Designing a minibinder against the C-terminal domain of methylmalonyl-CoA mutase

A tyrosine on one of the target's helices is the landmark of this site, with a phenylalanine on a nearby loop. The target is the C-terminal domain of a bacterial methylmalonyl-CoA mutase, and the binder is a 63-residue miniprotein that presents four strands to it. All structures and effects on binding here are computer predictions, not laboratory measurements.

Target sequence: METAKKEKVRVLLTRHVFEGHDIGLRTIVNRCRESGIEVIYYPRFKDLNEVVKVAEEEDVGLIGISSSTGAHLYLSEVLISTLKEKGMVMPVIVGGIIPDKDASRLKGLGIAGVFGPGSSPEEVTSFILKLLDGH

Starting binder: MEILKVKKKPASLSNKKDLTMYMVEAIDDDGSIVYFNVFELYDKKTGKYDIYIAEYPEDFDLV

Backbone model:
Amino acid sequence: METAKKEKVRVLLTRHVFEGHDIGLRTIVNRCRESGIEVIYYPRFKDLNEVVKVAEEEDVGLIGISSSTGAHLYLSEVLISTLKEKGMVMPVIVGGIIPDKDASRLKGLGIAGVFGPGSSPEEVTSFILKLLDGH
Amino acid sequence: MEILKVKKKPASLSNKKDLTMYMVEAIDDDGSIVYFNVFELYDKKTGKYDIYIAEYPEDFDLV
């Protein structure tokens, strides 16, 4: 853990196998990497235990989920509960086609940041850095 | 509204929960084609279902 203070910011960015195209998520991944964030990119998870296992094994500080199908509330609820069950404390962000009306509900579930269609890659990257690196 | 096509995508979300997505293509009363998703969340421990309907964007690149 002492060495983690010297390491680059590391995050897991992911989306479910039933989501369609991931062009938006790949753009976020690329922008994060350009800003010095170490990204574990897991684009096709089948269940959220896979996501939590990868996050634990890679020692990430944040999990980001992309959803454009309308599943964001269910995916978020199940991920947050799974993390709590495992005693894992880390921020989760959600991006994609997220209606504005759902942002407060997502935050009520424990989601740290919500990034709908109007959000830029820079906004997401800056948020991650501010949250994990104090910038 | 008349349902034209349904595509089912089942998934296991966790040890306790399954989420099935039904992608629906329908024709509205005015003849326009509409898309929406129906989500079925199943709790394996309780046997209970929760149902949610989400608007589905027409732009395929957003799904």

At the outset, binder L19, F39, L41, D50 and Y52 surround that tyrosine, target Y74, while binder K9, A11, L19 and M21 meet the phenylalanine, target F18. Every change is made in the binder, and each design is compared with its parent, the best design up to that point.

Design 1. Q: Binder L62, in a loop near the chain's end, has no stable contact with the target. What does L62T do? A: It outperforms the start in silico and becomes the parent. T62 has no stable contact either, so any benefit is probably indirect. Elsewhere, binder L41 gains target V78, binder Y52 gains target L73, and the binder's I51 backbone hydrogen-bonds to target Y74.

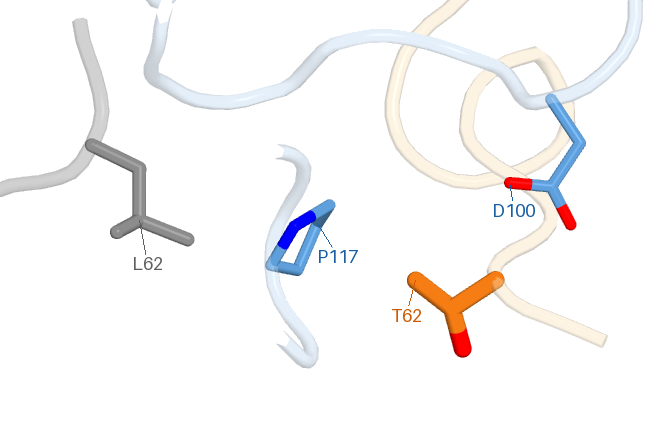
L62T near target D100 and P117, with the old binder overlaid on the new pose; in close-ups the old side chain is gray, the new one orange and target residues blue. The close-ups each come from a single predicted structure, whose polar contacts are dashed; the description keeps to bonds found in a majority of the models.

Design 2. Q: Binder I51, on strand 4, bonds to target Y74 through its backbone. How does I51T fare? A: It ranks higher and is carried forward. The backbone bond persists, and binder K17 gains a salt bridge with target E77. Threonine suits strands while being more polar than isoleucine, but its own contacts do not explain the gain.

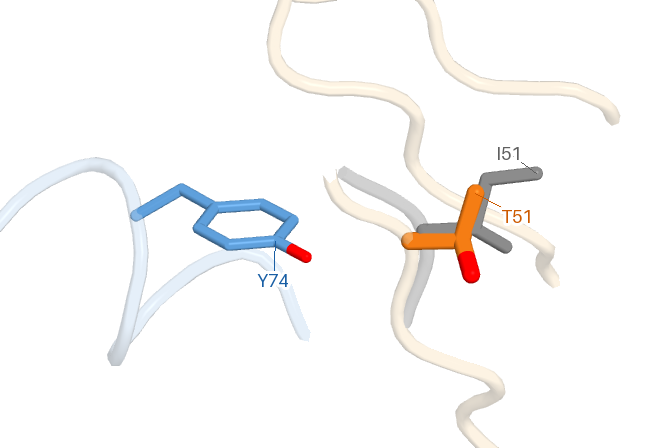
I51T with target Y74.

Design 3. Q: Binder L13, on strand 1, pairs backbones with target L48 and nestles against target L48, L75 and V78. Binder K17, on strand 2, meets target E77 and V78. What follows from L13W with K17N? A: The pair comes out far behind in the prediction, with no reliable placement on the target. Tryptophan may crowd the hydrophobic patch, and asparagine cannot form a salt bridge, but their effects cannot be separated.

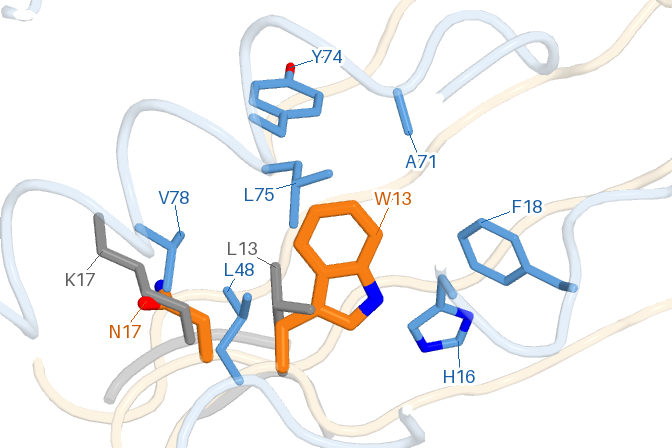
L13W and K17N with target residues including L48, L75 and V78.

Design 4. Q: Binder T62 only grazes target G20 and H21. Does T62S matter? A: The design ranks about level with the parent, so threonine stays. Serine makes no lasting contact, and the missing methyl group seems unimportant.

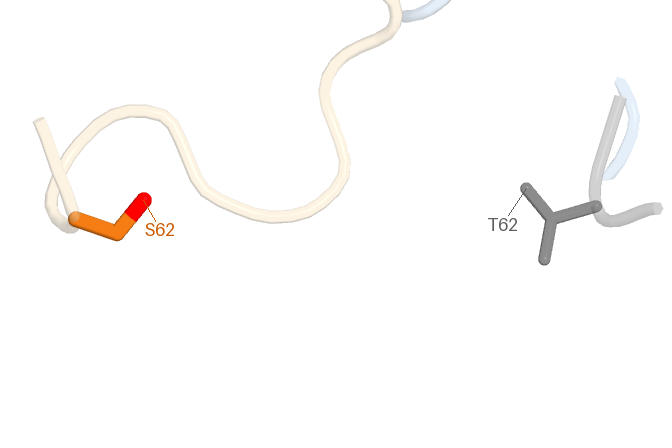
T62S, with the old binder overlaid on the new pose and no target residue near enough to draw.

Design 5. Q: Binder S12, on strand 1, brushes target K46 and D47, while binder L19, on strand 2, touches both target F18 and Y74. What about S12G with L19A? A: This design underperforms badly in silico and has no dependable docked structure. Alanine may leave a gap between the two rings, and glycine may loosen the strand; either could be responsible.

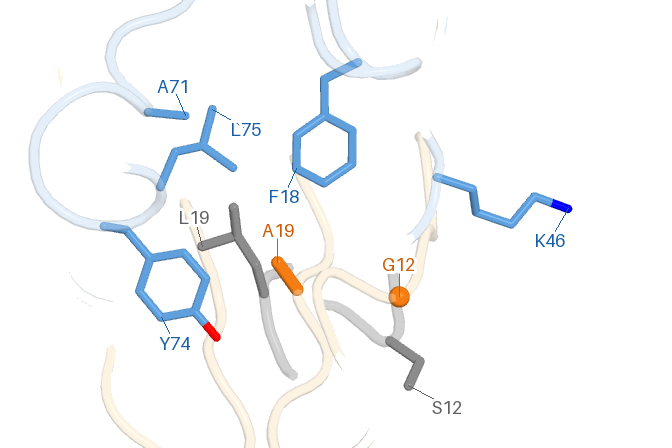
L19A and S12G with target residues including F18, K46 and Y74.

Design 6. Q: Binder L13 lies against target L48, L75 and V78, and binder T62 skims target G20 and H21. How do L13E and T62D perform together? A: They rank far lower, and the binder's position becomes uncertain. Burying a charge among hydrophobic side chains is a plausible cause, though T62D may contribute.

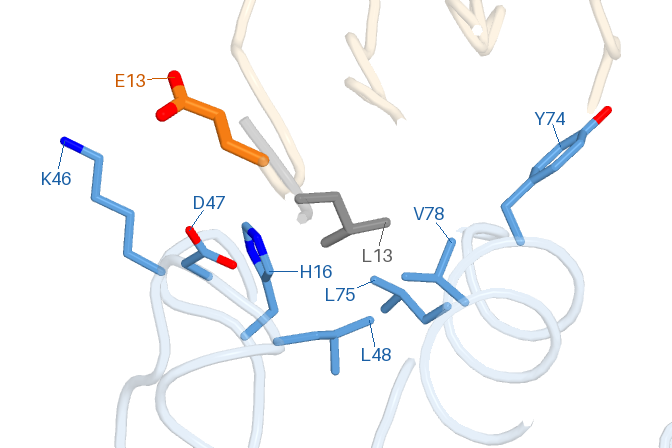
L13E with target residues including L48, L75 and V78.

Design 7. Q: What happens with L13A alone, at the same patch of target L48, L75 and V78? A: It comes out far behind in the prediction, without a trustworthy pose. Alanine can still make backbone hydrogen bonds, so the leucine side chain itself appears necessary. A need for a well-fitted hydrophobic group would also accord with the tryptophan and glutamate results.

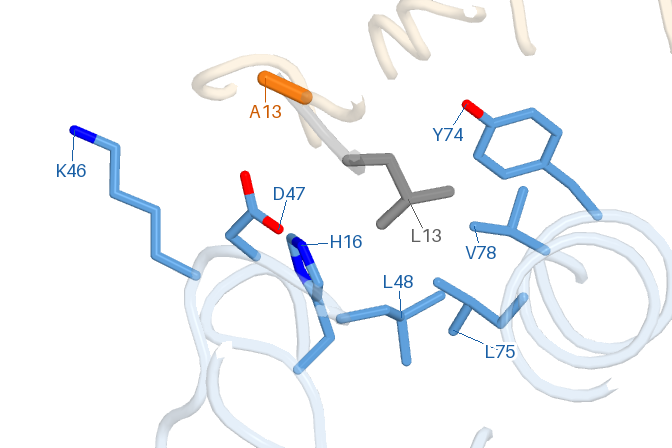
L13A with target residues including L48, L75 and V78.

Design 8. Q: Binder M21, on strand 2, rests on target F18 and T69. What is the effect of M21I? A: The design ranks far below the parent, and no convincing complex emerges. Both residues are hydrophobic, so shape is the likely issue: isoleucine branches near the backbone and lacks methionine's flexible reach.

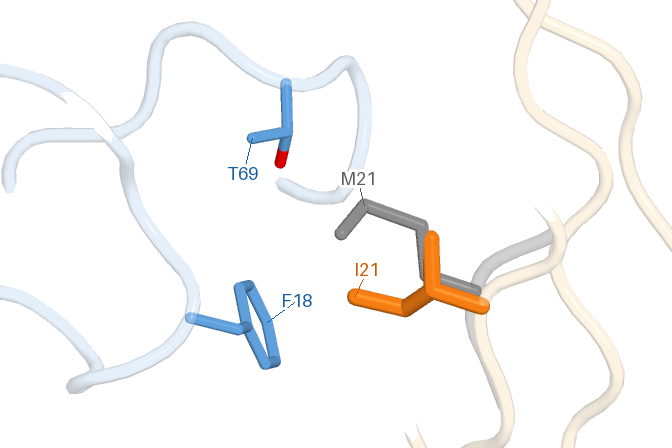
M21I with target F18 and T69.

Design 9. Q: Binder Y52, on strand 4, lies across target G70, H72, L73 and Y74 and hydrogen-bonds to target Y74 and D102. Where does Y52E land? A: It underperforms in silico. Glutamate keeps its contacts with target Y74 and adds a salt bridge to target R105, but loses the rest. Binder A54 gains target G70, while binder Y56 loses target P99. The new charge pair apparently cannot replace the ring's broad coverage.

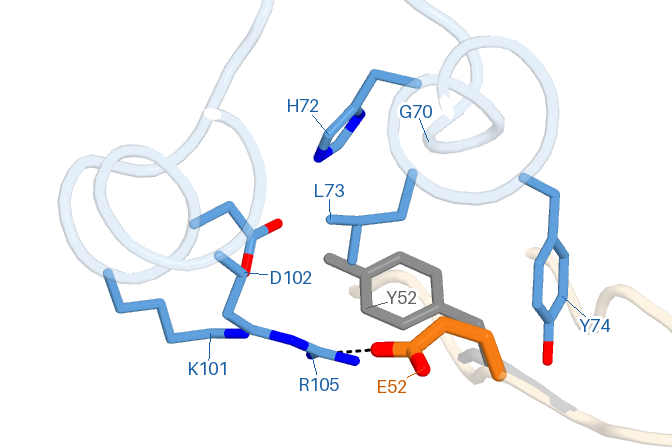
Y52E with target residues including H72, Y74, D102 and R105.

Design 10. Q: Binder D50, on strand 4, presses against target Y74 and hydrogen-bonds to it through both backbone and side chain. What does D50L bring? A: It ranks much lower, with no credible binding pose. Leucine's side chain cannot hydrogen-bond, which suggests that this spot needs polarity.

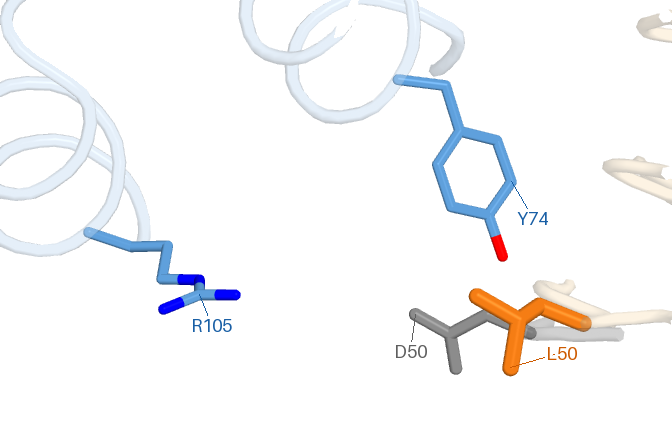
D50L with target Y74 and R105.

Design 11. Q: How does D50S fare at this same contact with target Y74? A: It comes out behind in the prediction, though less severely than leucine. Serine retains packing and one hydrogen bond to target Y74, but the backbone bond disappears. A small polar group seems to be a partial substitute for aspartate.

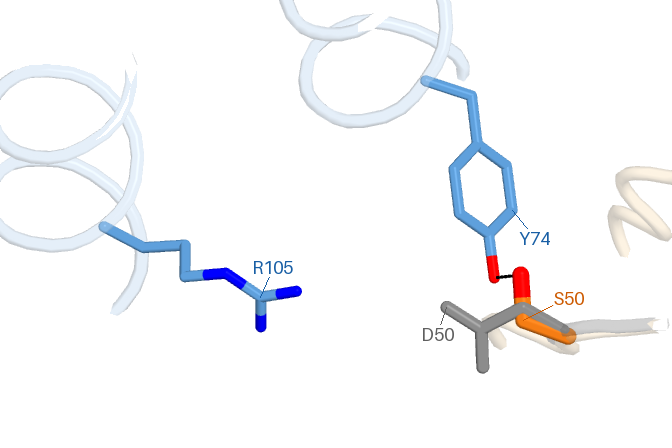
D50S with target Y74 and R105.

Design 12. Q: Binder K9, on strand 1, leans on target F18, and binder L41, on strand 3, on target Y74 and V78. What comes of K9E with L41I? A: The design underperforms by a wide margin in silico and cannot be placed reliably. The shorter, oppositely charged glutamate or the shifted branch of isoleucine could spoil the packing; neither is tested alone.

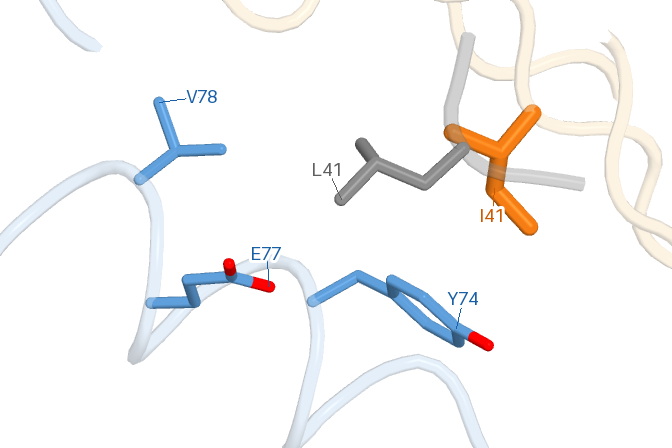
L41I with target Y74, E77 and V78.

Design 13. Q: Binder D50 hydrogen-bonds to target Y74 and sits against it. What is the result of D50Y? A: It ranks far lower, leaving the pose unresolved. Tyrosine offers a hydroxyl, but at the end of a bulky ring. Together with leucine and serine, this points to a need for a compact hydrogen-bonding side chain.

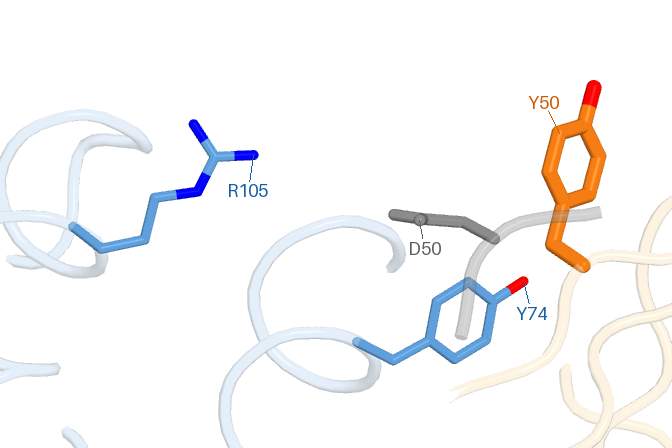
D50Y with target Y74 and R105.

Design 14. Q: Binder P10, on strand 1, has only a glancing contact with target F18. How does P10T compare? A: It comes out ahead in the prediction and is the new parent. T10 hardly touches target F18 either, but binder L13 gains target H16, while binder Y56 loses target P99. Replacing proline restores a backbone NH and may let the strand settle better.

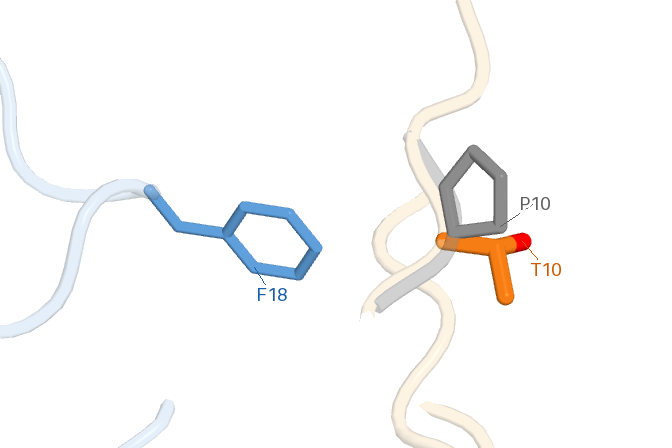
P10T with target F18.

Design 15. Q: Binder Y52 now covers target G70, H72, L73, Y74 and D102, and binder D59, in a loop, brushes target I97. What do Y52V and D59P do? A: They rank far below the parent. Valine holds on to target Y74 alone, and proline has no persistent contact. Losing the ring's coverage would fit the Y52E result, although D59P may share the blame.

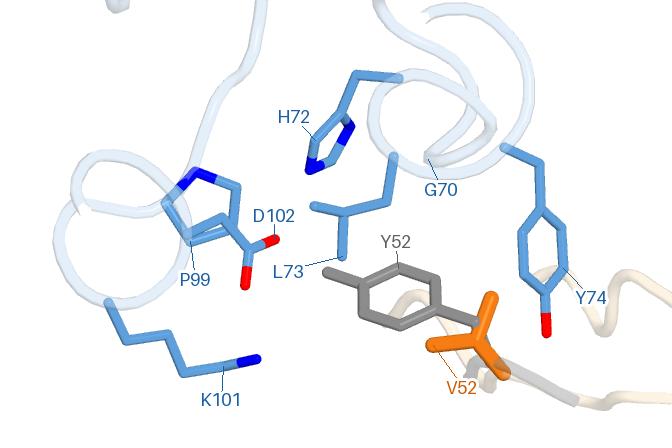
Y52V with target residues including G70, H72, L73, Y74 and D102.

Design 16. Q: Binder K17 forms a salt bridge with target E77 and lies against target V78. What happens with K17P? A: It underperforms heavily in silico. Proline makes a backbone hydrogen bond to target Y74 but gives up both lysine contacts. Binder L41 also loses target V78, and binder Y52 no longer packs against target D102. The lost charge and a distorted strand are both plausible causes.

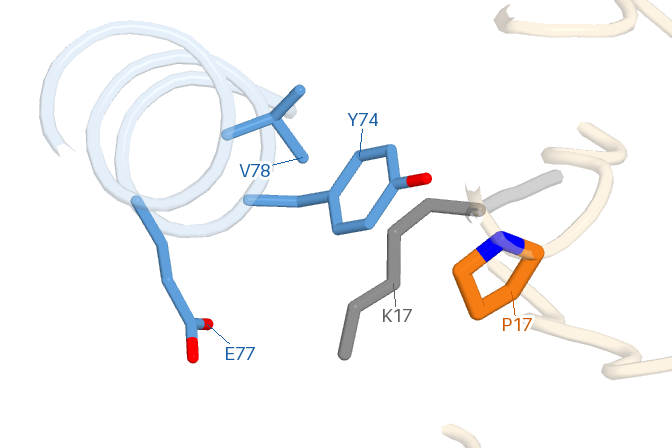
K17P with target Y74, E77 and V78.

Design 17. Q: In the binder's loops, K16 forms a salt bridge with target E85, and Y56 has no stable contact. How does K16N with Y56F fare? A: It roughly ties with the parent in the prediction and is not kept. The salt bridge goes, while F56 settles against target I97 and P99. The effects may cancel, or both may be small.

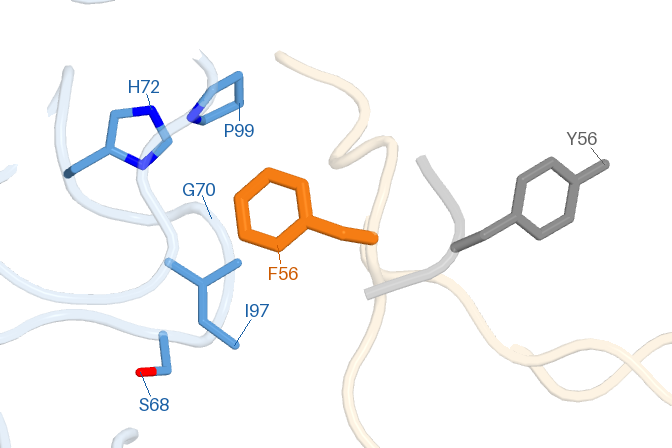
Y56F with target residues including I97 and P99.

Design 18. Q: Binder A54, on strand 4, just reaches target T69 and G70, and binder D61, in a loop, has no lasting contact. What about A54M with D61P? A: The pair outperforms the parent in silico and is kept. M54 spreads over target T69, G70, I97 and P99, although binder L41 loses target V78. Methionine plausibly fills space that alanine leaves empty, but P61, with no stable contact, could help by stiffening its loop.

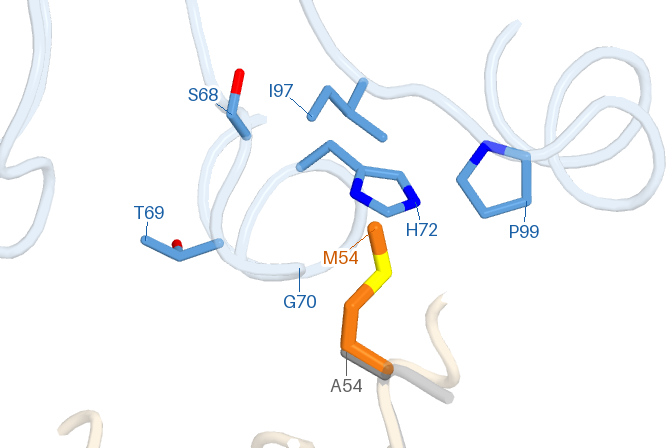
A54M with target residues including T69, G70, I97 and P99.

Design 18 is the best overall. It carries P10T, I51T, A54M, D61P and L62T, ranks far higher than the start and has a confidently predicted interface.

Final binder: MEILKVKKKTASLSNKKDLTMYMVEAIDDDGSIVYFNVFELYDKKTGKYDTYIMEYPEDFPTV

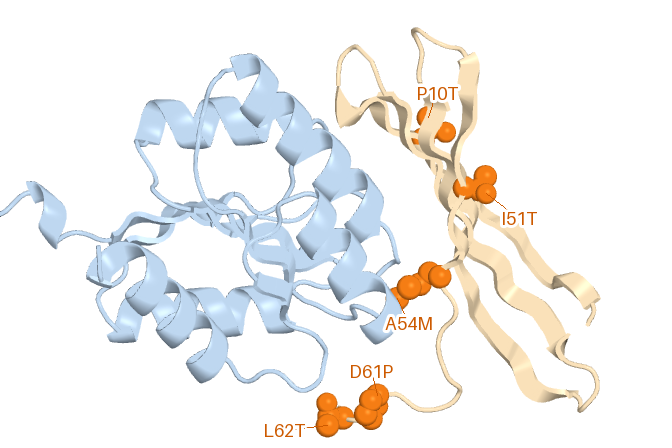
The whole final complex, with the target pale blue, the binder pale orange and side chains that differ from the start as orange spheres.

The predictions favor a binder that encloses target Y74 with hydrophobic L19, F39 and L41 and hydrogen bonds from strand 4. Binder position 50 does best with a compact polar aspartate, which in the final model also pairs with target R105. Position 52 does best with a tyrosine that spans the surface through to target D102. Binder L13 suits the patch of target L48, L75 and V78, flexible M21 suits target F18 and T69, and K17 complements target E77. Methionine at binder 54 extends the interface to target I97 and P99, though it is only tested alongside D61P. Threonines at binder 10, 51 and 62 seem to help indirectly.

The predictions argue against shrinking binder L13, and probably against enlarging or charging it. They also disfavor isoleucine at 21, proline at 17, leucine or a bulky ring at 50, and trading the ring at 52 for a salt bridge.